The target is a bacterial sulfurtransferase.

Target sequence: MQTNPFAIRTEYVDVDGKPVATDQEGYIQDMSQWSEGFARAQAAKEGLELTSEHWDVIHYIRAHYEKHSVQAQVRDMIKHFAKTWGPEHGNNRHLHDIFPKGGPQKQGNRLAGVRRTKGEH

Starting minibinder sequence: SNPPSARDIFIINEKERLERRYHRLLAAGPSSPADAAELRRVKEAYLAYDDLYLEFLARRAAQ

Here is the predicted structure of the unmutated complex.
């Protein structure tokens, strides 16, 4: 049996019969393989049921990254969602409540298929 | 860009420490009322420092 000493710690999420690679924390390895099916499968793996607010955040993160090639800032998400959801839901606490495993930045980036960066929020 | 103040460094370090503790408690899952109370306390502390951290980031963006 041959082992690859350079094998990264890769995990897979099944998306309609196709394996999509992630790291051990659930961040997608190849952003071009992202789909809404990936987001649902990864969320299920993390024990999260996606609601309309979750999809709003996922789509916001992806749209921001597609336009700017950098991650969305949490403070800008708060400003945006305070306008669209109202201040009672568009705030840091609510974003962390609906994304309990790392907040809107870490858990949101995993679900949105945006790669991990240090010191994310 | 100016270096962070000593207070800013303290806030950053506490935010990161509390974030790690919060995630560890989430992963373990509360198994008793005491565990659930501890999770709530740590979440509240983490969010308090995260709010201060967001203020720090806003100040740096204005520089």
């Amino acid at each position: 049996m041959q082992t690859n000493p350079f094998a990264i710690r890769t995990e897979y999420v099944d998306v309609d019969g196709k394996p999509v690679a992630t790291d051990q924390e659930g961040y997608i390895q190849d952003m071009s393989q992202w789909s809404e099916g990936f987001a649902r499968a990864q969320a299920a793996k993390e024990g999260l049921e996606l609601t309309s607010e979750h999809w709003d955040v996922i789509h916001y993160i992806r749209a921001h990254y597609e336009k700017h090639s950098v991650q969305a800032q949490v403070r800008d998400m708060i400003k945006h969602f305070a306008k669209t959801w109202g201040p009672e839901h568009g705030n840091n606490r609510h974003l962390h409540d609906i994304f309990p495993k790392g907040g809107p930045q870490k858990q949101g980036n995993r679900l949105a298929g945006v790669r991990r960066t240090k010191g994310e929020h | 860009s100016n270096p962070p103040s000593a207070r800013d460094i303290f806030i950053i370090n506490e935010k990161e420490r509390l974030e790690r503790r919060y995630h560890r408690l989430l992963a373990a899952g509360p198994s008793s009322p005491a565990d659930a109370a501890e999770l709530r306390r740590v979440k509240e502390a983490y969010l308090a420092y995260d709010d201060l951290y967001l203020e720090f980031l806003a100040r740096r963006a204005a520089q």

All structures and outcomes here are computed, not measured, with each effect coming from a comparison of predicted interfaces.

If the binder takes on the replacement of phenylalanine 56 to tyrosine, its predicted engagement with the target stays about the same. Neither ring makes steady contact from this spot on the binder's second helix, so the added hydroxyl has no evident partner. Binder Leu54 loses its packing against target Asn92 at little apparent cost. The starting design remains the current lead.

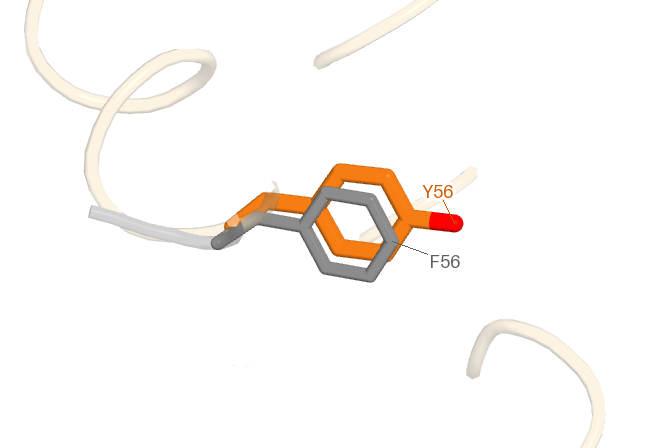
Phenylalanine 56 to tyrosine, with the old side chain gray and the new one orange; target residues, blue in these close-ups, are too distant to be drawn here. Throughout, dashed lines are the polar contacts of just the one model drawn; the text counts only contacts that most of the models share.

Predicted affinity after changing leucine 26 to phenylalanine: reduced. Leu26, on the binder's first helix, only grazes Pro100 in a target loop, and the variant has no reliable docked position. A rigid ring may fit poorly beside this loop. Leucine stays.

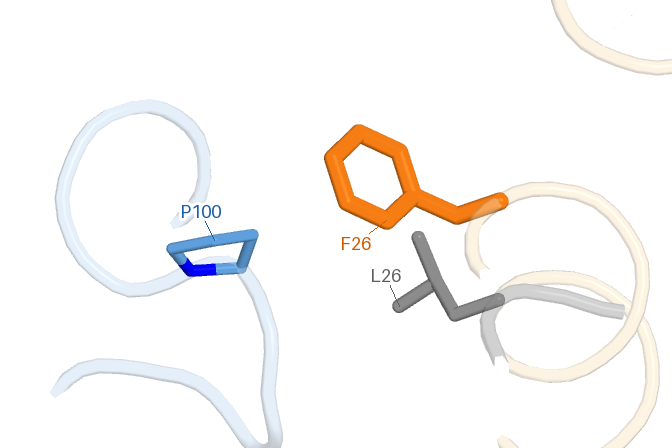
Leucine 26 to phenylalanine, shown with target Pro100.

Per the model, aspartate 50 to leucine probably lowers affinity. Asp50, on the binder's second helix, hydrogen-bonds to target Asn92 and His121. Leucine cannot make those bonds and seems to offer no packing that compensates, as the binder can no longer be placed with confidence. The replacement is dropped.

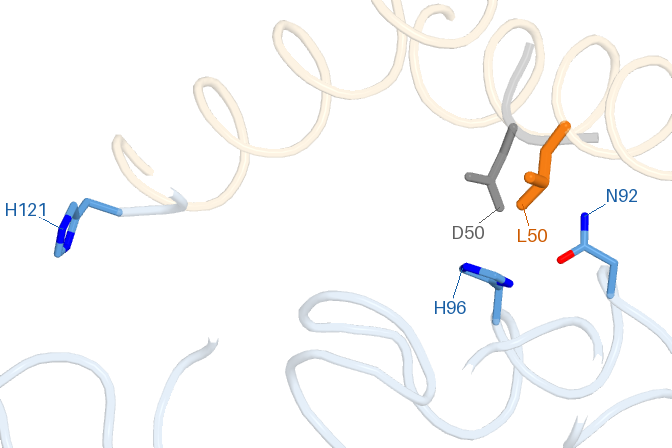
Aspartate 50 to leucine, shown with target Asn92, His96 and His121.

The variant with glutamate 19 to leucine, aspartate 51 to glutamate and tyrosine 53 to aspartate is predicted to bind far less strongly. In the current lead, Glu19 forms a salt bridge with target Lys106, Asp51 hydrogen-bonds to target Asn92, and Tyr53 rests against target His121. Removing a charge, lengthening an acid and losing a ring could each matter, but the variant has no dependable pose and their effects cannot be separated. None is kept.

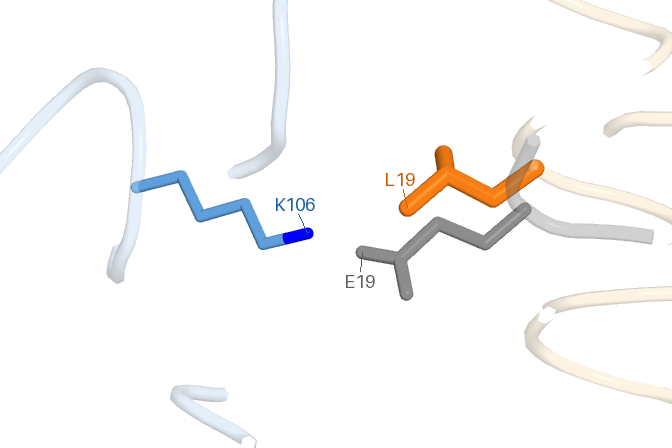
Glutamate 19 to leucine beside target Lys106, with the variant overlaid on the earlier design's pose.

When tyrosine 22 to tryptophan, aspartate 50 to methionine and leucine 57 to glutamine are modeled together, the complex is greatly stabilized. On the binder's first helix, Tyr22 only brushes target Pro100, whereas the larger Trp22 lies against target His96 and Gly102. Glycine has no side chain, so it leaves backbone open to a flat ring. Met50 trades the aspartate's hydrogen bonds for packing on target Val74 and Asn92, and its flexible, unbranched chain may fit where leucine does not. Gln57 packs against target Arg75, which Leu57 hardly reaches.

Binder Leu26 also gains contact with target Lys101, and binder Leu54 with target Ile78. The broader packing plausibly explains the gain, though no single replacement can be credited. This variant becomes the current lead.

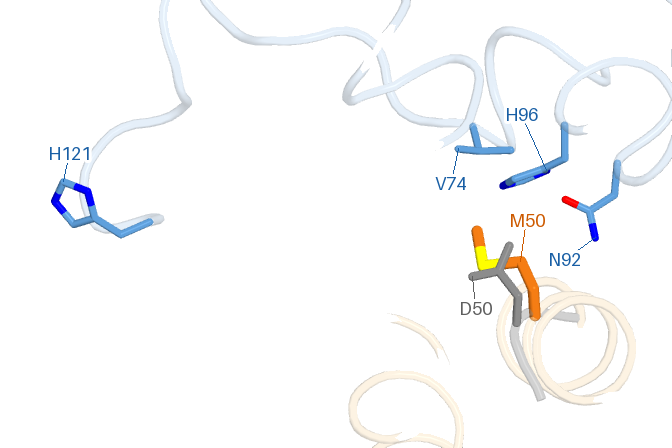
Aspartate 50 to methionine, shown with target Val74, Asn92, His96 and His121.

Honestly, the leucine 47 to histidine variant looks like a big step backward in the prediction. Leu47, on the binder's second helix, nestles against Arg93 and His96 of a target helix. Those residues are polar, but the arginine's carbon chain and the histidine's ring face offer surfaces a leucine can cover. A polar ring probably does this poorly, and the variant finds no convincing placement. Leu47 is retained.

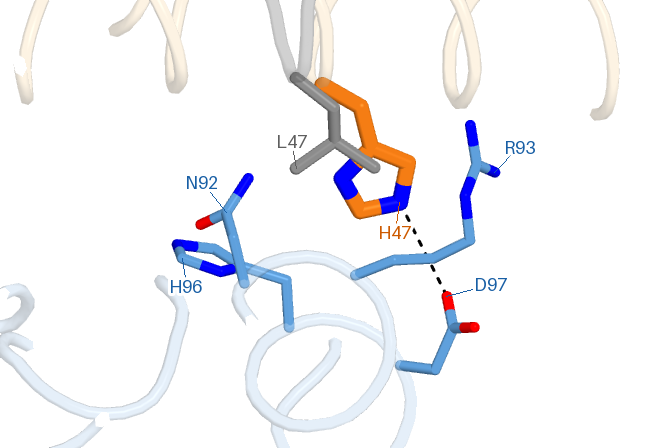
Leucine 47 to histidine, shown with target Asn92, Arg93, His96 and Asp97.

If the binder takes on leucine 26 to threonine, leucine 54 to glutamine and glutamine 57 to methionine, its engagement is expected to be severely impaired. In the current lead, Leu26 packs on target Lys101, Leu54 on target Arg75, Ile78 and Asn92, and Gln57 on target Arg75. Making both leucines polar is a plausible cause, particularly beside the hydrophobic Ile78, but the variant's pose is too uncertain to tell. The current lead stands.

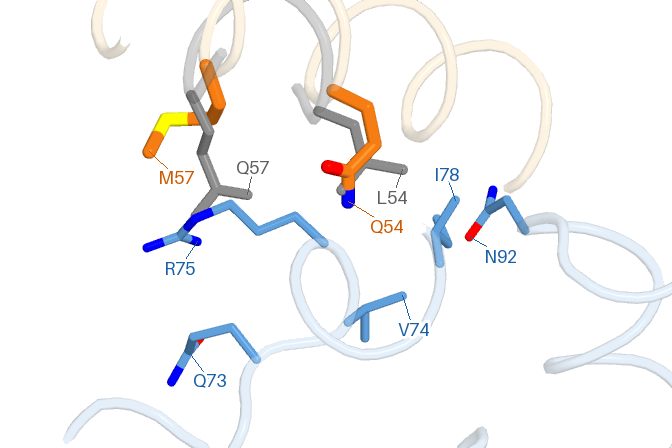
Leucine 54 to glutamine and glutamine 57 to methionine, shown with target Gln73, Val74, Arg75, Ile78 and Asn92.

Computed affinity after glutamate 44 to aspartate and alanine 61 to lysine: essentially unchanged. On the binder's second helix, the shorter Asp44 keeps the salt bridge to target Arg93, suggesting that charge matters more than length here. Lys61 puts a positive charge near target Arg75, which Ala61 only skims. Binder Lys43 gains packing and a backbone hydrogen bond with target His96, while binder Tyr46 and Leu54 lose their packing on target His96 and Ile78, respectively. These shifts may cancel out, and neither replacement is carried forward.

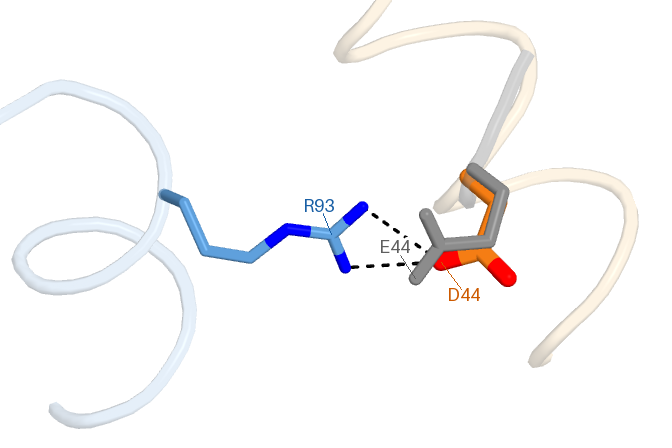
Glutamate 44 to aspartate, shown with target Arg93.

Per the model, tryptophan 22 to methionine with tyrosine 46 to phenylalanine probably lowers affinity sharply. Met22 makes no steady contact where Trp22 covers target His96 and Gly102. Phe46, on the binder's second helix, still packs on His96 but lacks the tyrosine's hydrogen bond to it. At target Lys106, binder Glu19 gains a salt bridge and binder His23 loses its packing. The missing tryptophan ring is the likelier cause, although the pair is tested together. Both replacements are discarded.

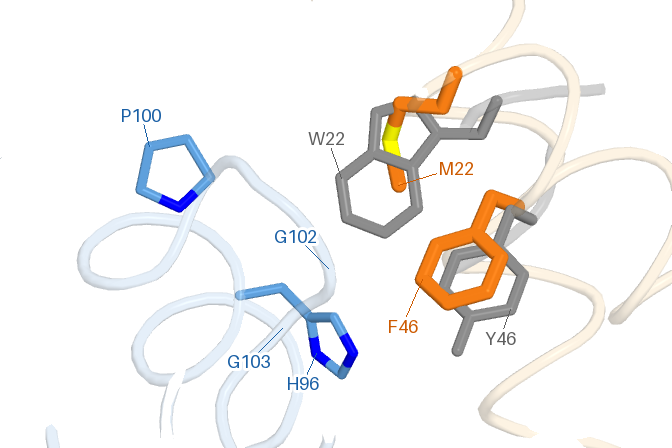
Tryptophan 22 to methionine and tyrosine 46 to phenylalanine, shown with target His96, Pro100, Gly102 and Gly103.

The variant with tryptophan 22 to histidine and tyrosine 46 to serine probably binds much less strongly in the model. Both original rings lie against target His96, and both give way to smaller, more polar side chains. No trustworthy pose emerges, consistent with this part of the target needing broad aromatic cover. The current lead is unchanged.

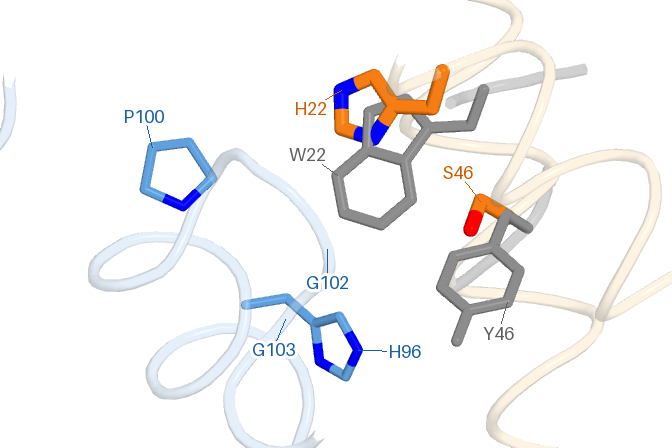
Tryptophan 22 to histidine and tyrosine 46 to serine, shown with target His96, Pro100, Gly102 and Gly103.

When leucine 26 to isoleucine and tyrosine 46 to phenylalanine are modeled together, the complex is stabilized. Ile26 packs on target Lys101 as leucine does, and Phe46 keeps the ring against target His96 without the hydrogen bond. The contacts do not explain the gain or show which replacement supplies it. They do suggest that the hydroxyl is dispensable, which points further to the loss of Trp22 as the trouble in the earlier Met22 variant. Both replacements enter the current lead.

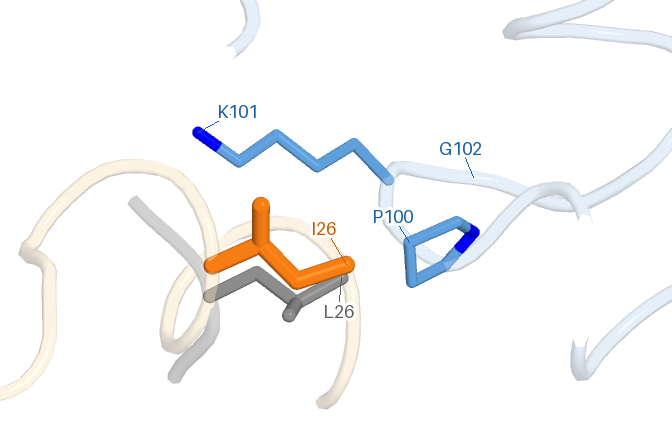
Leucine 26 to isoleucine, shown with target Pro100, Lys101 and Gly102.

Taken alone, histidine 23 to asparagine looks like an improvement in predicted binding. His23, on the binder's first helix, has no steady contact in the current lead, and Asn23 only lightly touches target Gly102 and Lys106. Its neighbor Trp22, however, now also packs on target Gly103. The smaller side chain may let the tryptophan settle more fully against the loop. This variant becomes the current lead.

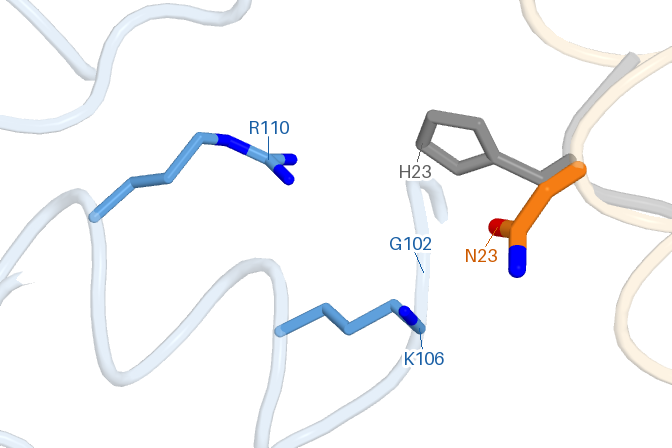
Histidine 23 to asparagine, shown with target Gly102, Lys106 and Arg110.

If the binder takes on glutamine 57 to leucine, its modeled engagement will likely be preserved. Both side chains pack against target Arg75, so the amide seems unnecessary. Because this restores the starting residue, it also suggests that the earlier large gain owes more to Trp22, Met50 or both. Gln57 stays.

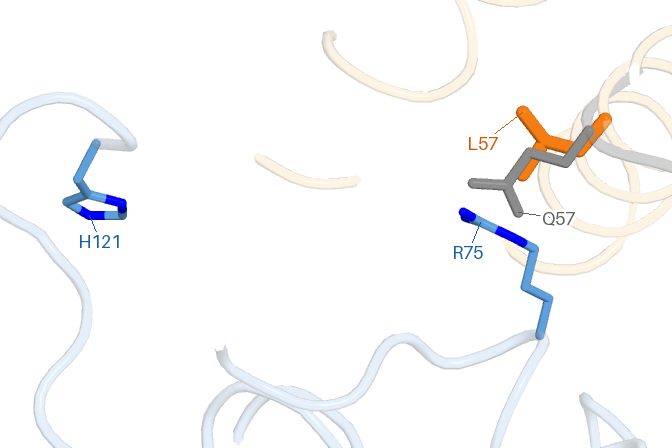
Glutamine 57 to leucine, shown with target Arg75 and His121.

Expected affinity after lysine 43 to glutamine, aspartate 51 to threonine and alanine 61 to glutamate: greatly reduced. Glutamine lacks the charge for Lys43's salt bridge to target Asp97, and threonine may not reproduce Asp51's hydrogen bond to target Asn92. Glu61 could in principle complement target Arg75, which Ala61 scarcely touches, but the variant cannot be docked reliably. The cause remains unresolved, and all are dropped.

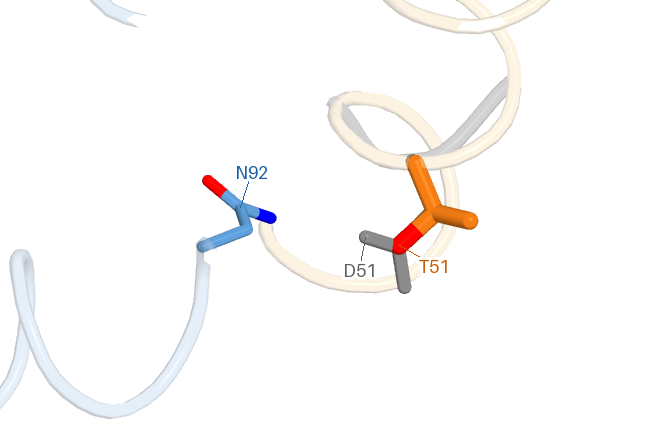
Aspartate 51 to threonine beside target Asn92, with the variant overlaid on the earlier design's pose.

Per the model, glutamate 44 to isoleucine with phenylalanine 46 to tyrosine probably weakens binding a great deal. Ile44 loses the salt bridge to target Arg93 and makes no steady contact in its place. Tyr46 keeps the packing on target His96 and restores the hydrogen bond. Since earlier leads tolerate tyrosine, the lost acid is the stronger suspect, though the hydroxyl may contribute. Neither replacement is kept.

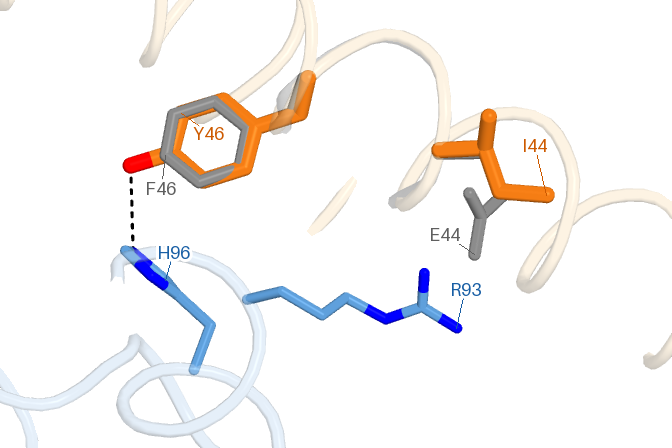
Phenylalanine 46 to tyrosine and glutamate 44 to isoleucine, shown with target Arg93 and His96.

The variant with leucine 47 to lysine, glutamine 57 to histidine and alanine 61 to aspartate is expected to bind far more weakly. Lys47 puts a positive charge where leucine packs on target Arg93 and His96, while the other replacements alter the binder's contact with target Arg75. Without a credible pose the cause is uncertain, but the earlier result with histidine makes the loss of Leu47 a reasonable guess. The current lead holds.

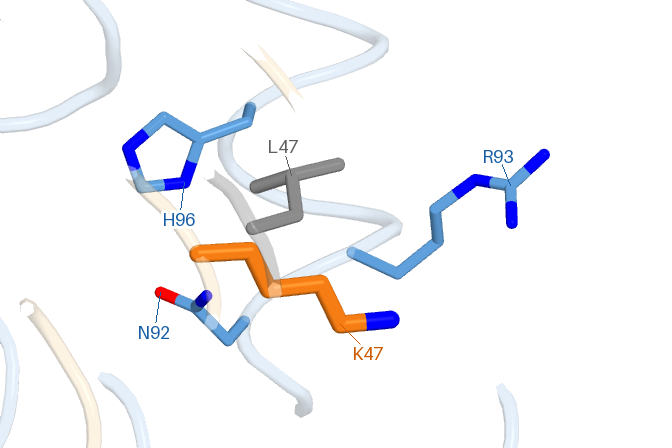
Leucine 47 to lysine, shown with target Asn92, Arg93 and His96.

When glutamate 44 to arginine and glutamine 57 to glutamate are modeled together, the complex is destabilized. Arg44 has the same charge as target Arg93 and makes no steady contact, so that salt bridge disappears. Glu57 forms a new one with target Arg75, while binder Leu54 slips off target Ile78. The new pairing apparently does not repay these losses, and the variant is set aside.

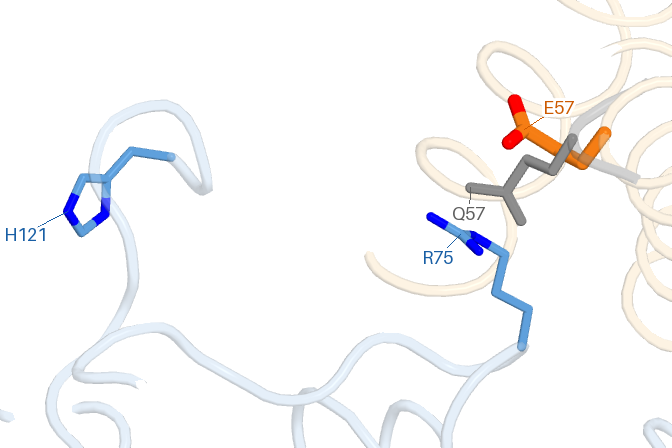
Glutamine 57 to glutamate, shown with target Arg75 and His121.

The variant with lysine 43 to leucine and leucine 47 to lysine looks like a major step backward in the model. The swap preserves the binder's composition, but removes the charge that pairs with target Asp97 and puts one at the packing site on target Arg93 and His96. No well-defined pose results, suggesting that the placement of charged and hydrophobic groups matters. The swap is not kept.

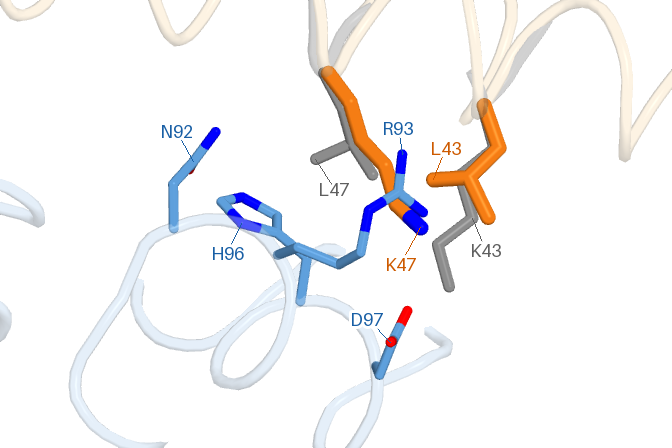
Leucine 47 to lysine and lysine 43 to leucine beside target Asn92, Arg93, His96 and Asp97, with the variant overlaid on the earlier design's pose.

The best design overall is the lead that gained Asn23, and it also carries Trp22, Ile26, Phe46, Met50 and Gln57. Its interface is predicted with confidence, and its computed binding is far better than the starting design's.

Final sequence: SNPPSARDIFIINEKERLERRWNRLIAAGPSSPADAAELRRVKEAFLAYMDLYLEFQARRAAQ

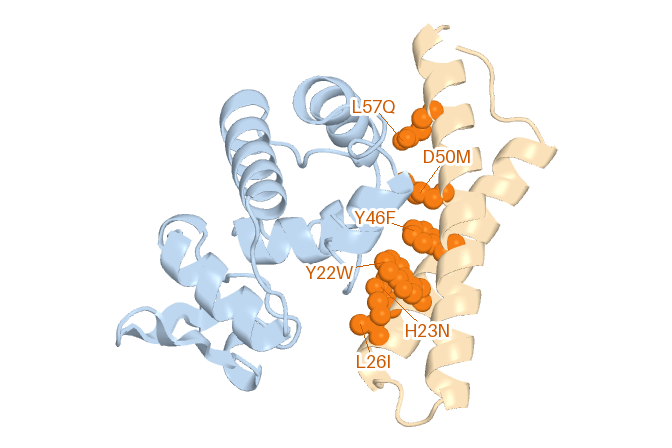
The final complex, with the target pale blue, the binder pale orange and the side chains that differ from the start as orange spheres.

Against this target, the predictions favor broad packing around His96 and the loop that follows it. On the binder, that means tryptophan at 22 across target His96, Gly102 and Gly103, a modest neighbor such as asparagine at 23, isoleucine or leucine at 26 against target Lys101, and an aromatic ring at 46 that need not hydrogen-bond. Along the second helix, they favor leucine at 47 on target Arg93 and His96, methionine at 50 on target Val74 and Asn92, and leucine at 54 on target Arg75, Ile78 and Asn92. Glutamine and leucine serve about equally at 57.

The favored polar contacts are an acid at binder position 44 for target Arg93, lysine at 43 for target Asp97, and aspartate at 51 for target Asn92, though each is tested only alongside other replacements. The clearest things to avoid are histidine at 47, phenylalanine at 26 and leucine at 50. With less certainty, the predictions also argue against shrinking Trp22, putting lysine at 47, making position 54 polar, or giving up the salt bridges at 43 and 44.